A nanobody against a mycobacterial nuclear transport factor 2 family protein

This site asked a binder to cover greasy side chains on helices and strands while also satisfying the exposed backbone and charged groups of neighboring loops. It belongs to a nuclear transport factor 2 family protein from Mycobacterium sp., possibly represented here by just one domain. All structures and binding outcomes below were predicted, and none was measured.

Target sequence: MTDLAGSMGKLLAMWMDRDPQSRRSSIETYLAPDVEFRSPFGQARGYDELEKYSDFLQGKYPGTGFFVDGPVQVIGDYVRLPFVLKEHDGSTVATGQDFLRLAADGRAELMYAFFDE

Starting nanobody: QVQLQESGGGLVQAGGSLRLSCAASGRSISNYAMGWFRQAPGKEREFVAAISASGDRTNYADSVKGRFTISRDNAKNTVYLQMNSLKPEDTAVYYCAAGRLGGGEPNVEYWGQGTQVTVSS

Backbone model:
């Protein structure tokens, strides 16, 4: 049984996944090959650039993870995905929301990350 | 919950055409990507076609590109598969599917009961 919140959690977990093979598998499962990603820290188009962005995040926020942080909403092709970035000890580093546009096969083809102050 | 009911299957000669319908009830499909899968006897179920929730993006298996067209009418809560230039290898049970995030069969949230398509040579 597919659970939207569970799927979104797996998508978010890829950013800080330290196993390159597991990370690539997750990227390919949830994101389209021509995905366009943007955030306040940079941008990435396609899988190779997403992996470089993940490397950047892992360097900037070592020992952290992204988690779903509230209701996931879907309107048509679009998803609003609230997230929290947490330290190992559970303390909050950042919050924000991702905006996704889904391709026909359900993989995200556009992903914009909005970080709260 | 979404309930999906396929119709329009049957027997058709090679080279012919058939149009499948998938009527959804219980909830609007306007927020779901919709798709068709098929399963021939003794084979794994395989992807055929998908259409985004808005209908502006589609995806097809290589084996059906140029012959099959998926479409949707959100006002009627219905998805269609127009199948042209049918071949005996298109013989299968065709399943309607609804889902949201993720690629492929594991991320399907709702399945129809299936409709048989048989293409005679």
């Amino acid at each position: 049984m597919t659970d939207l919140a569970g799927s979104m959690g797996k998508l978010l977990a890829m950013w800080m996944d330290r196993d390159p093979q597991s990370r690539r598998s997750s990227i390919e499962t949830y994101l389209a090959p021509d995905v366009e990603f943007r955030s306040p820290f940079g941008q990435a188009r396609g899988y190779d650039e997403l992996e470089k962005y993940s490397d950047f995040l892992q360097g900037k926020y070592p020992g952290t993870g992204f988690f779903v942080d509230g209701p996931v909403q879907v309107i048509g092709d679009y998803v609003r995905l609230p997230f929290v970035l947490k330290e190992h000890d559970g303390s909050t580093v950042a919050t924000g929301q991702d905006f996704l546009r889904l391709a026909a096969d359900g993989r995200a083809e556009l992903m914009y990350a909005f970080f709260d102050e | 919950q979404v309930q999906l009911q396929e119709s329009g299957g049957g027997l058709v000669q090679a080279g012919g055409s058939l149009r499948l319908s998938c009527a959804a009830s219980g909830r609007s499909i306007s927020n779901y990507a919709m798709g068709w899968f098929r399963q021939a006897p003794g084979k794994e179920r395989e992807f055929v076609a998908a259409i985004s929730a808005s209908g502006d993006r589609t995806n097809y298996a290589d084996s059906v590109k140029g012959r099959f067209t998926i479409s949707r009418d959100n006002a009627k809560n219905t998805v269609y598969l127009q199948m042209n230039s049918l071949k005996p290898e298109d013989t299968a049970v065709y399943y309607c599917a609804a889902g949201r995030l993720g690629g492929g069969e594991p991320n399907v949230e709702y399945w129809g009961q299936g409709t048989q398509v048989t293409v005679s040579s």

Numbering is sequential along each chain, not an antibody scheme. At the start, the binder's CDR1 touched target V74 to G76, and CDR2 lay against target D77, A104 and, through R57, the charged pair R101 and E109. In CDR3, R100 packed on target L4 and V74, and L101 on target S7, M8 and Y30. Each design was built on the best so far, called the reference, and compared with it. All mutations were in the binder.

The first design combined A33K, S52P and S54N. A33 had grazed target A104, S52 had packed against it, and S54 had hydrogen-bonded to target D77. The predicted interaction lost strength against the reference. No reliable pose emerged, so although disturbing CDR2 at D77 was a plausible cause, no single mutation could be blamed.

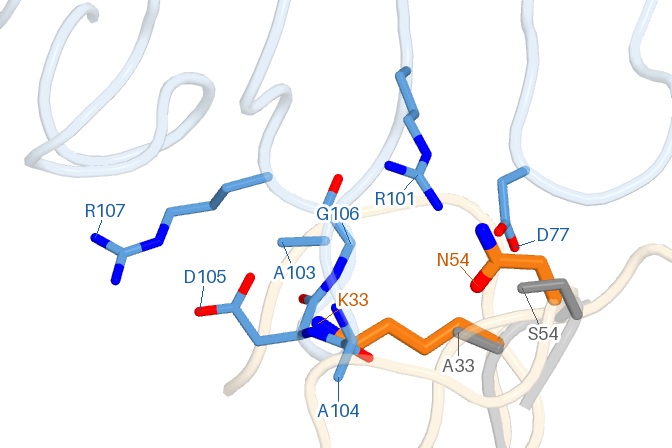
S54N and A33K laid onto the earlier pose near target D77 and A104, with old side chains gray, new ones orange and target residues blue. Dashes in these pictures mark polar contacts in a single prediction; the text follows the consensus of the predictions, so the two can differ.

Next came A50M, A53Y and G103Q. A50 had rested on target A104, A53 had packed on target G76 and D77 with a backbone hydrogen bond to the latter, and G103 had brushed target T29, D105 and R107. The model suggested that these mutations hindered recognition. The binder could not be placed with confidence, perhaps because larger side chains crowded a close fit.

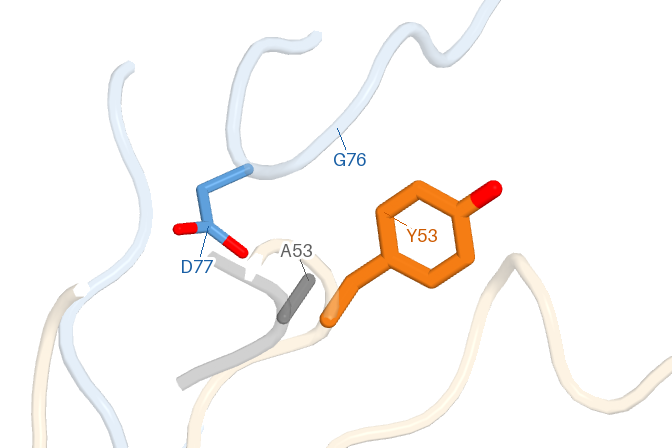
A53Y beside target G76 and D77.

G103A, P106G and N107Y were then tried in CDR3. G103 had only those glancing contacts, P106 had no steady partner, and N107 skimmed target S7 and T29. Predicted affinity improved, and this became the reference. Binder A103 made a backbone-to-backbone hydrogen bond with target A104, binder G106 bonded through its backbone to target T2, and Y107 packed on target Y30 and G106, while R57 stopped packing on target E109. Removing proline may have let the loop resettle with an aromatic ring against Y30, but the credit belonged to the set.

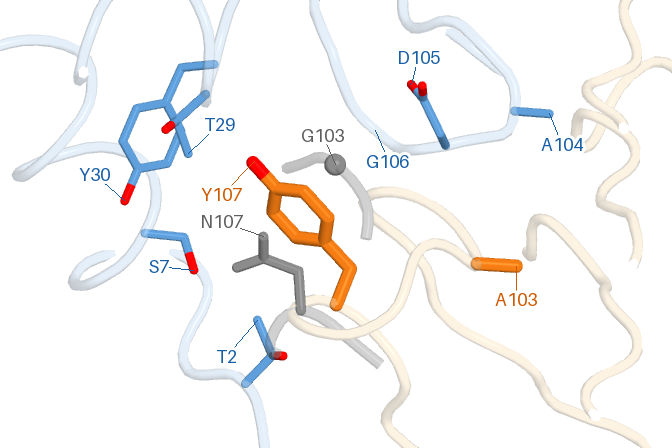
N107Y and G103A among target T2, S7, Y30, A104 and G106.

The following design carried A53N, L101F and G102W. A53 still sat on target G76 and bonded to D77, L101 now packed on target L4, M8 and L102, and G102 lightly touched target A104 to G106. Predicted binding was greatly diminished, and no trustworthy pose remained. Adjacent aromatic rings may have overfilled the space under CDR3, though A53N could also have contributed.

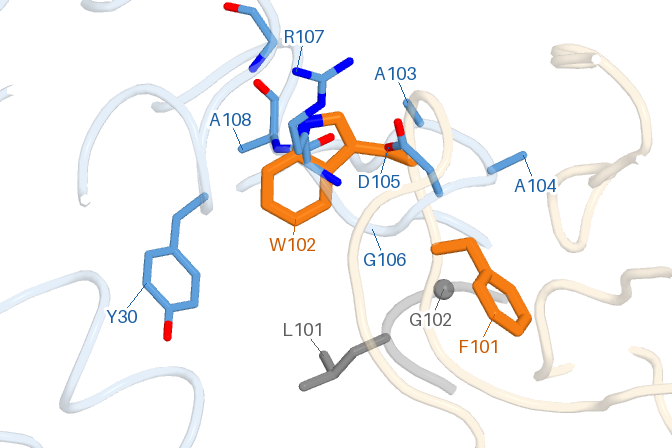
L101F and G102W laid onto the earlier pose near target Y30 and A103 to R107.

G104N changed a glycine that just reached target A104 and D105. This variant was predicted to bind more tightly and was carried forward. N104 hydrogen-bonded to the backbone of target D105, and R100 picked up packing on target V74. An amide suits exposed backbone, though replacing glycine may also have steadied the loop.

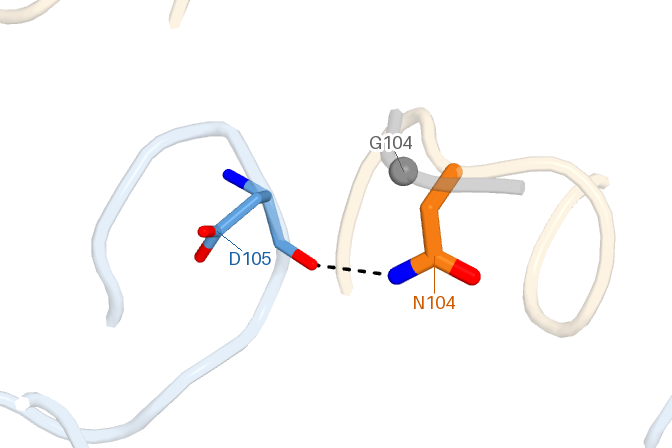
G104N beside target D105.

S52R replaced the serine packed on target A104. The modelled interaction kept about the strength of the reference, so serine stayed. The arginine packed on target D77, R101, A103 and A104, formed salt bridges with target D77 and E109, and bonded to the backbone of target L102. Binder D56 also paired with target R101, and L101 packed on target L102. The cost of desolvating and ordering an arginine, itself close to the positive R101, may have cancelled these gains.

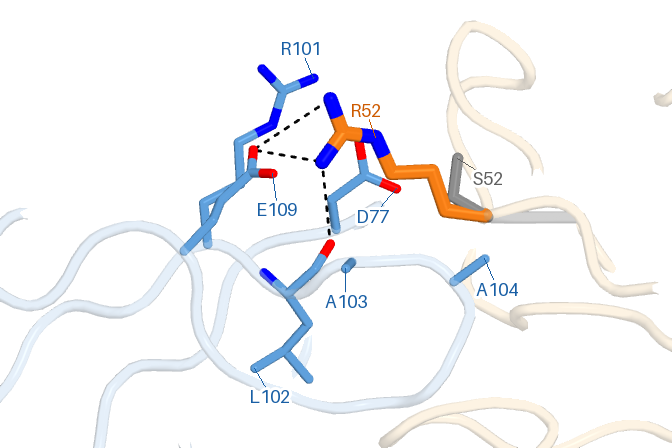
S52R among target D77, R101, L102, A104 and E109.

G55S altered a CDR2 glycine with no steady target contact. The model suggested poorer recognition, and the mutation was dropped. The serine found no partner either; elsewhere, L101 gained packing on target L102 and N104 lost its bond to target D105. The contacts offered no clear explanation, though the turn may favor backbone angles that glycine adopts most easily.

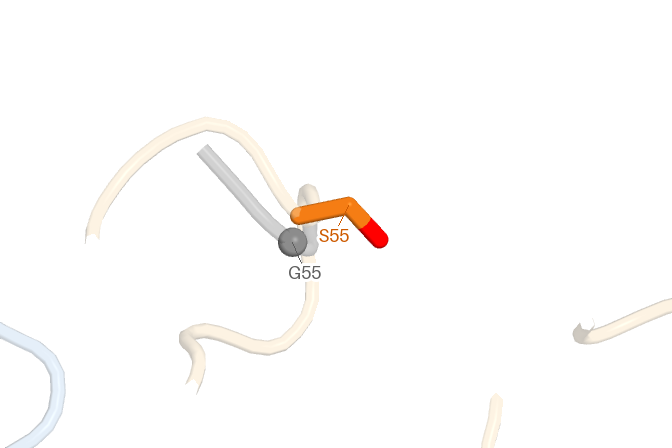
G55S, with no target residue close enough to be drawn.

R100K exchanged the arginine lying on target L4 and V74 for another long, positive residue. Predicted affinity was reduced. Lysine held on to V74 but not L4, and a hydrogen bond to the target D105 backbone came from binder N59 instead of N104. Charge alone seemed insufficient, and arginine's longer reach and flat guanidinium group probably covered this hydrophobic patch better.

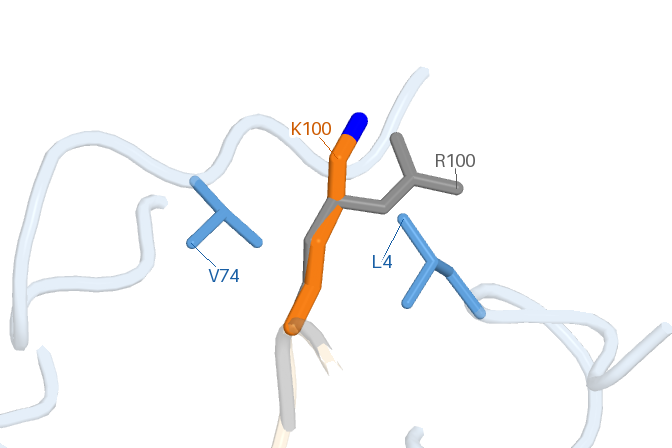
R100K with target L4 and V74.

S30R, R100A and E109I were then made together. S30 had grazed target G76, R100 had covered target L4 and V74, and binder E109 had brushed target M1. Predicted binding fell sharply, leaving no dependable pose. Truncating R100 was the natural suspect after the lysine result, but it was not isolated here.

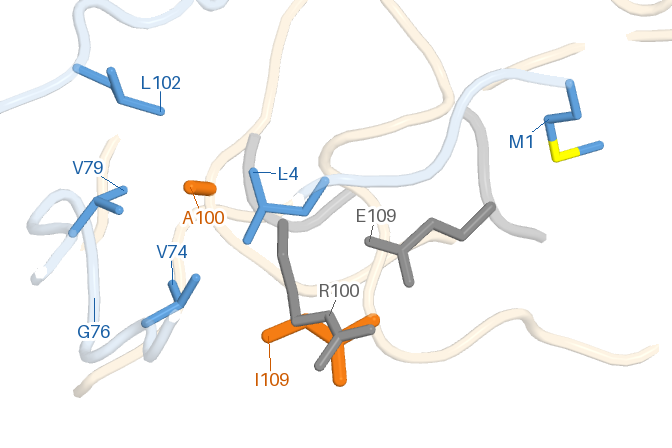
R100A and E109I near target M1, L4, V74 and L102.

R100Y alone put an aromatic residue in place of the arginine on target L4 and V74. This binder was predicted to hold the target far more loosely, and its position was uncertain. Hydrophobic bulk apparently could not substitute either, perhaps because a rigid ring cannot follow the path of a long, flexible side chain.

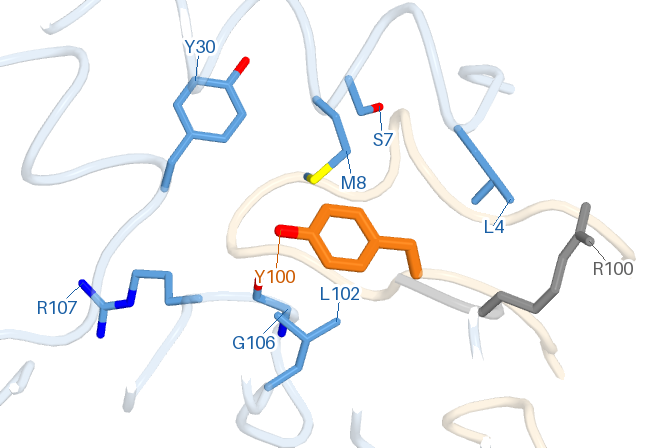
R100Y laid onto the earlier pose near target L4, M8, Y30 and L102.

S52H returned to the serine against target A104. The predicted interaction was much weaker than that of the reference, with no convincing pose. Size alone could not explain this, since arginine had been tolerated. Arginine could probably snake out toward the target's acidic groups, whereas histidine held a stiff ring near the backbone, where room may be scarce.

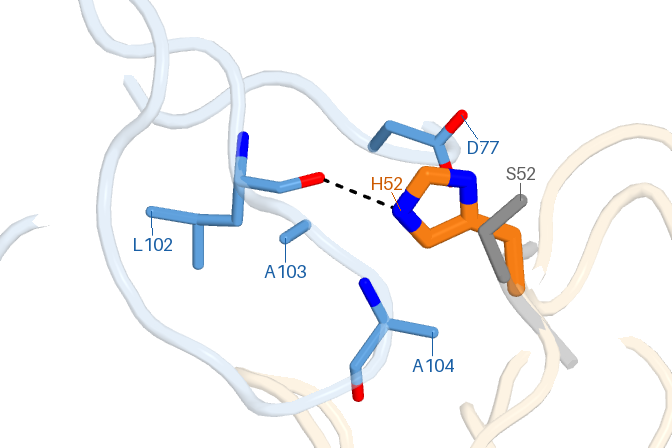
S52H near target D77, L102, A103 and A104.

Another design combined A53Y, L101S and G106L. A53 had contacted target G76 and D77, L101 had packed on target L4 and M8, and the backbone of binder G106 had bonded to target T2. The model suggested severely hindered recognition and gave no reliable pose. Serine would give up leucine's hydrophobic contact, but either accompanying mutation might also have been costly.

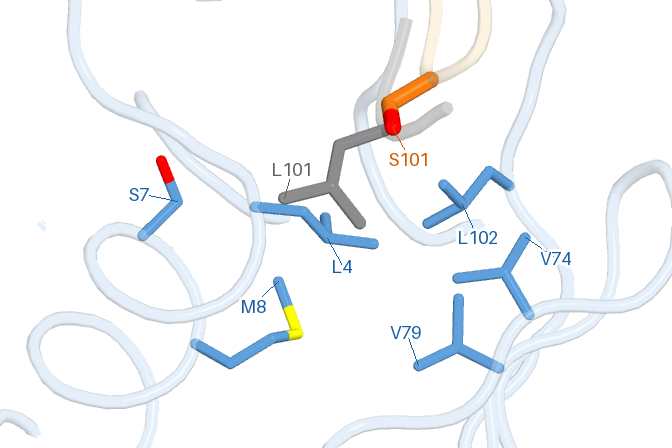
L101S near target L4, M8, V74 and L102.

V108I added a carbon to a CDR3 residue that scarcely reached target M1. Predicted affinity improved, and this design became the reference. The contacts did not explain why, since I108 had no steady partner and N104 lost its bond to target D105. Isoleucine may have supported the loop from within, and that bond was evidently dispensable.

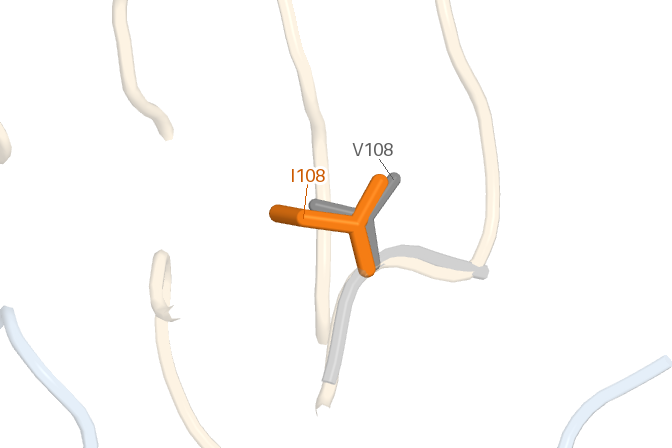
V108I, with no target residue near enough to appear.

S52R, R100K and G106P were tested together next. S52 had packed on target A104 and R100 on target L4 and V74, while binder G106 by now had no steady contact. Predicted binding was greatly diminished, and the pose could not be trusted. R100K had already been unfavorable alone, and restoring proline may have strained the remodelled CDR3, but their shares were unresolved.

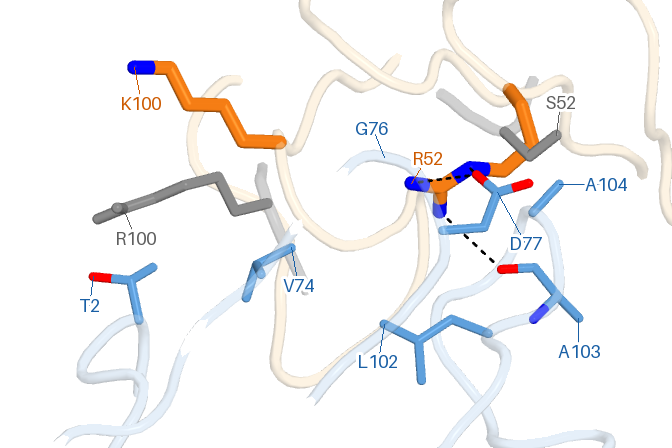
S52R and R100K near target V74, D77, L102 and A104.

Then came N31D, I51V and R57S. N31 had packed on target I75 and bonded to the G76 backbone, and I51 had grazed target A104. R57 had packed and formed a salt bridge with target E109, but lay near the like charge of target R101. The variant was predicted to bind more tightly, and all three mutations were kept. D31 and V51 reproduced the old contacts, while S57 packed on target A103 and hydrogen-bonded to the A104 backbone. Trading an electrostatically mixed contact for a short polar one was a plausible benefit, though R57S was never tested alone.

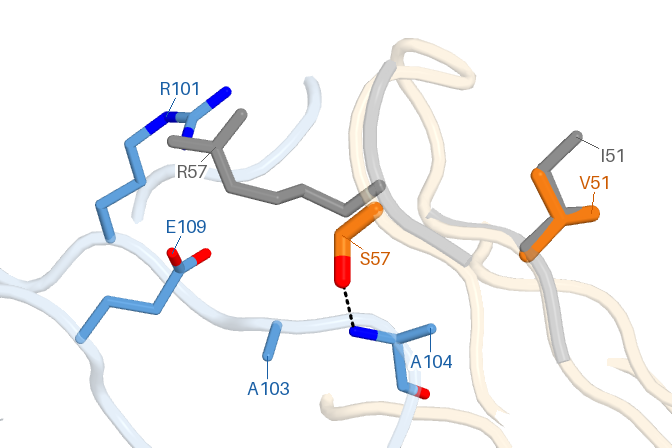
R57S and I51V with target R101, A103, A104 and E109.

S30W enlarged the CDR1 serine that brushed target G76. The predicted interaction lost strength against the reference. Tryptophan made only the same marginal contact, so its ring probably stayed exposed with nothing to pack against.

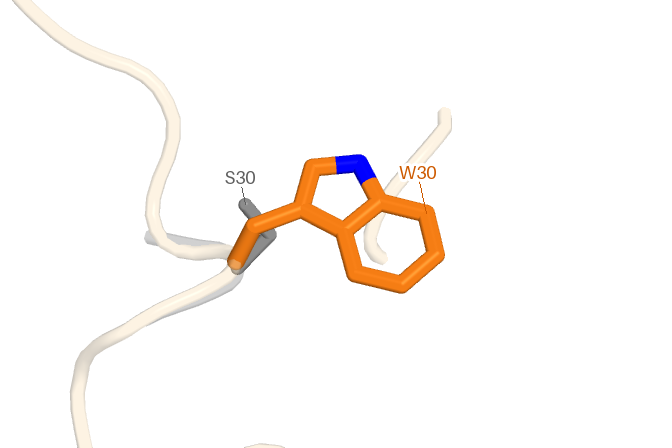
S30W, with no target residue within drawing distance.

The best design overall therefore carried N31D, I51V, R57S, G103A, G104N, P106G, N107Y and V108I. It was predicted to bind far better than the starting nanobody, with a confidently modelled interface.

Final nanobody: QVQLQESGGGLVQAGGSLRLSCAASGRSISDYAMGWFRQAPGKEREFVAAVSASGDSTNYADSVKGRFTISRDNAKNTVYLQMNSLKPEDTAVYYCAAGRLGANEGYIEYWGQGTQVTVSS

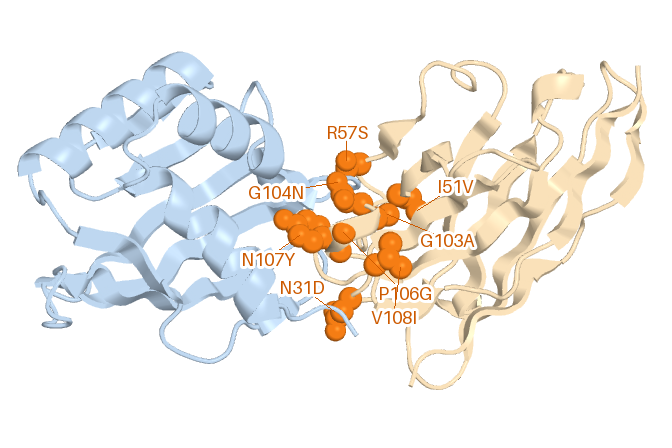
The final complex, with the target pale blue, the binder pale orange and side chains that differ from the start as orange spheres.

For the hydrophobic part of this target, the predictions favored binder R100 across target L4 and V74, where neither lysine nor tyrosine substituted. The best design also kept L101 on target L4, M8 and L102, and placed the aromatic Y107 on target S7, Y30 and G106. The backbones of Y107 and I108 bonded to target T2, and Y110 covered target M1. Asparagine at binder position 104 and isoleucine at 108 were each favored, although neither side chain had a clear final partner.

Along the target's loops, the predictions favored small residues and hydrogen bonds involving backbone. Binder D31 met target I75 and G76, A53 and S54 held target D77, and A50, S52, S57 and A103 gathered around target A104. Extra salt bridges from position 52 brought no predicted gain. The predictions argued against rings at binder positions 30, 52 and 100 and against serine in place of G55. Less certainly, since these changes came only in combinations, they also disfavored enlarging A53 or replacing L101.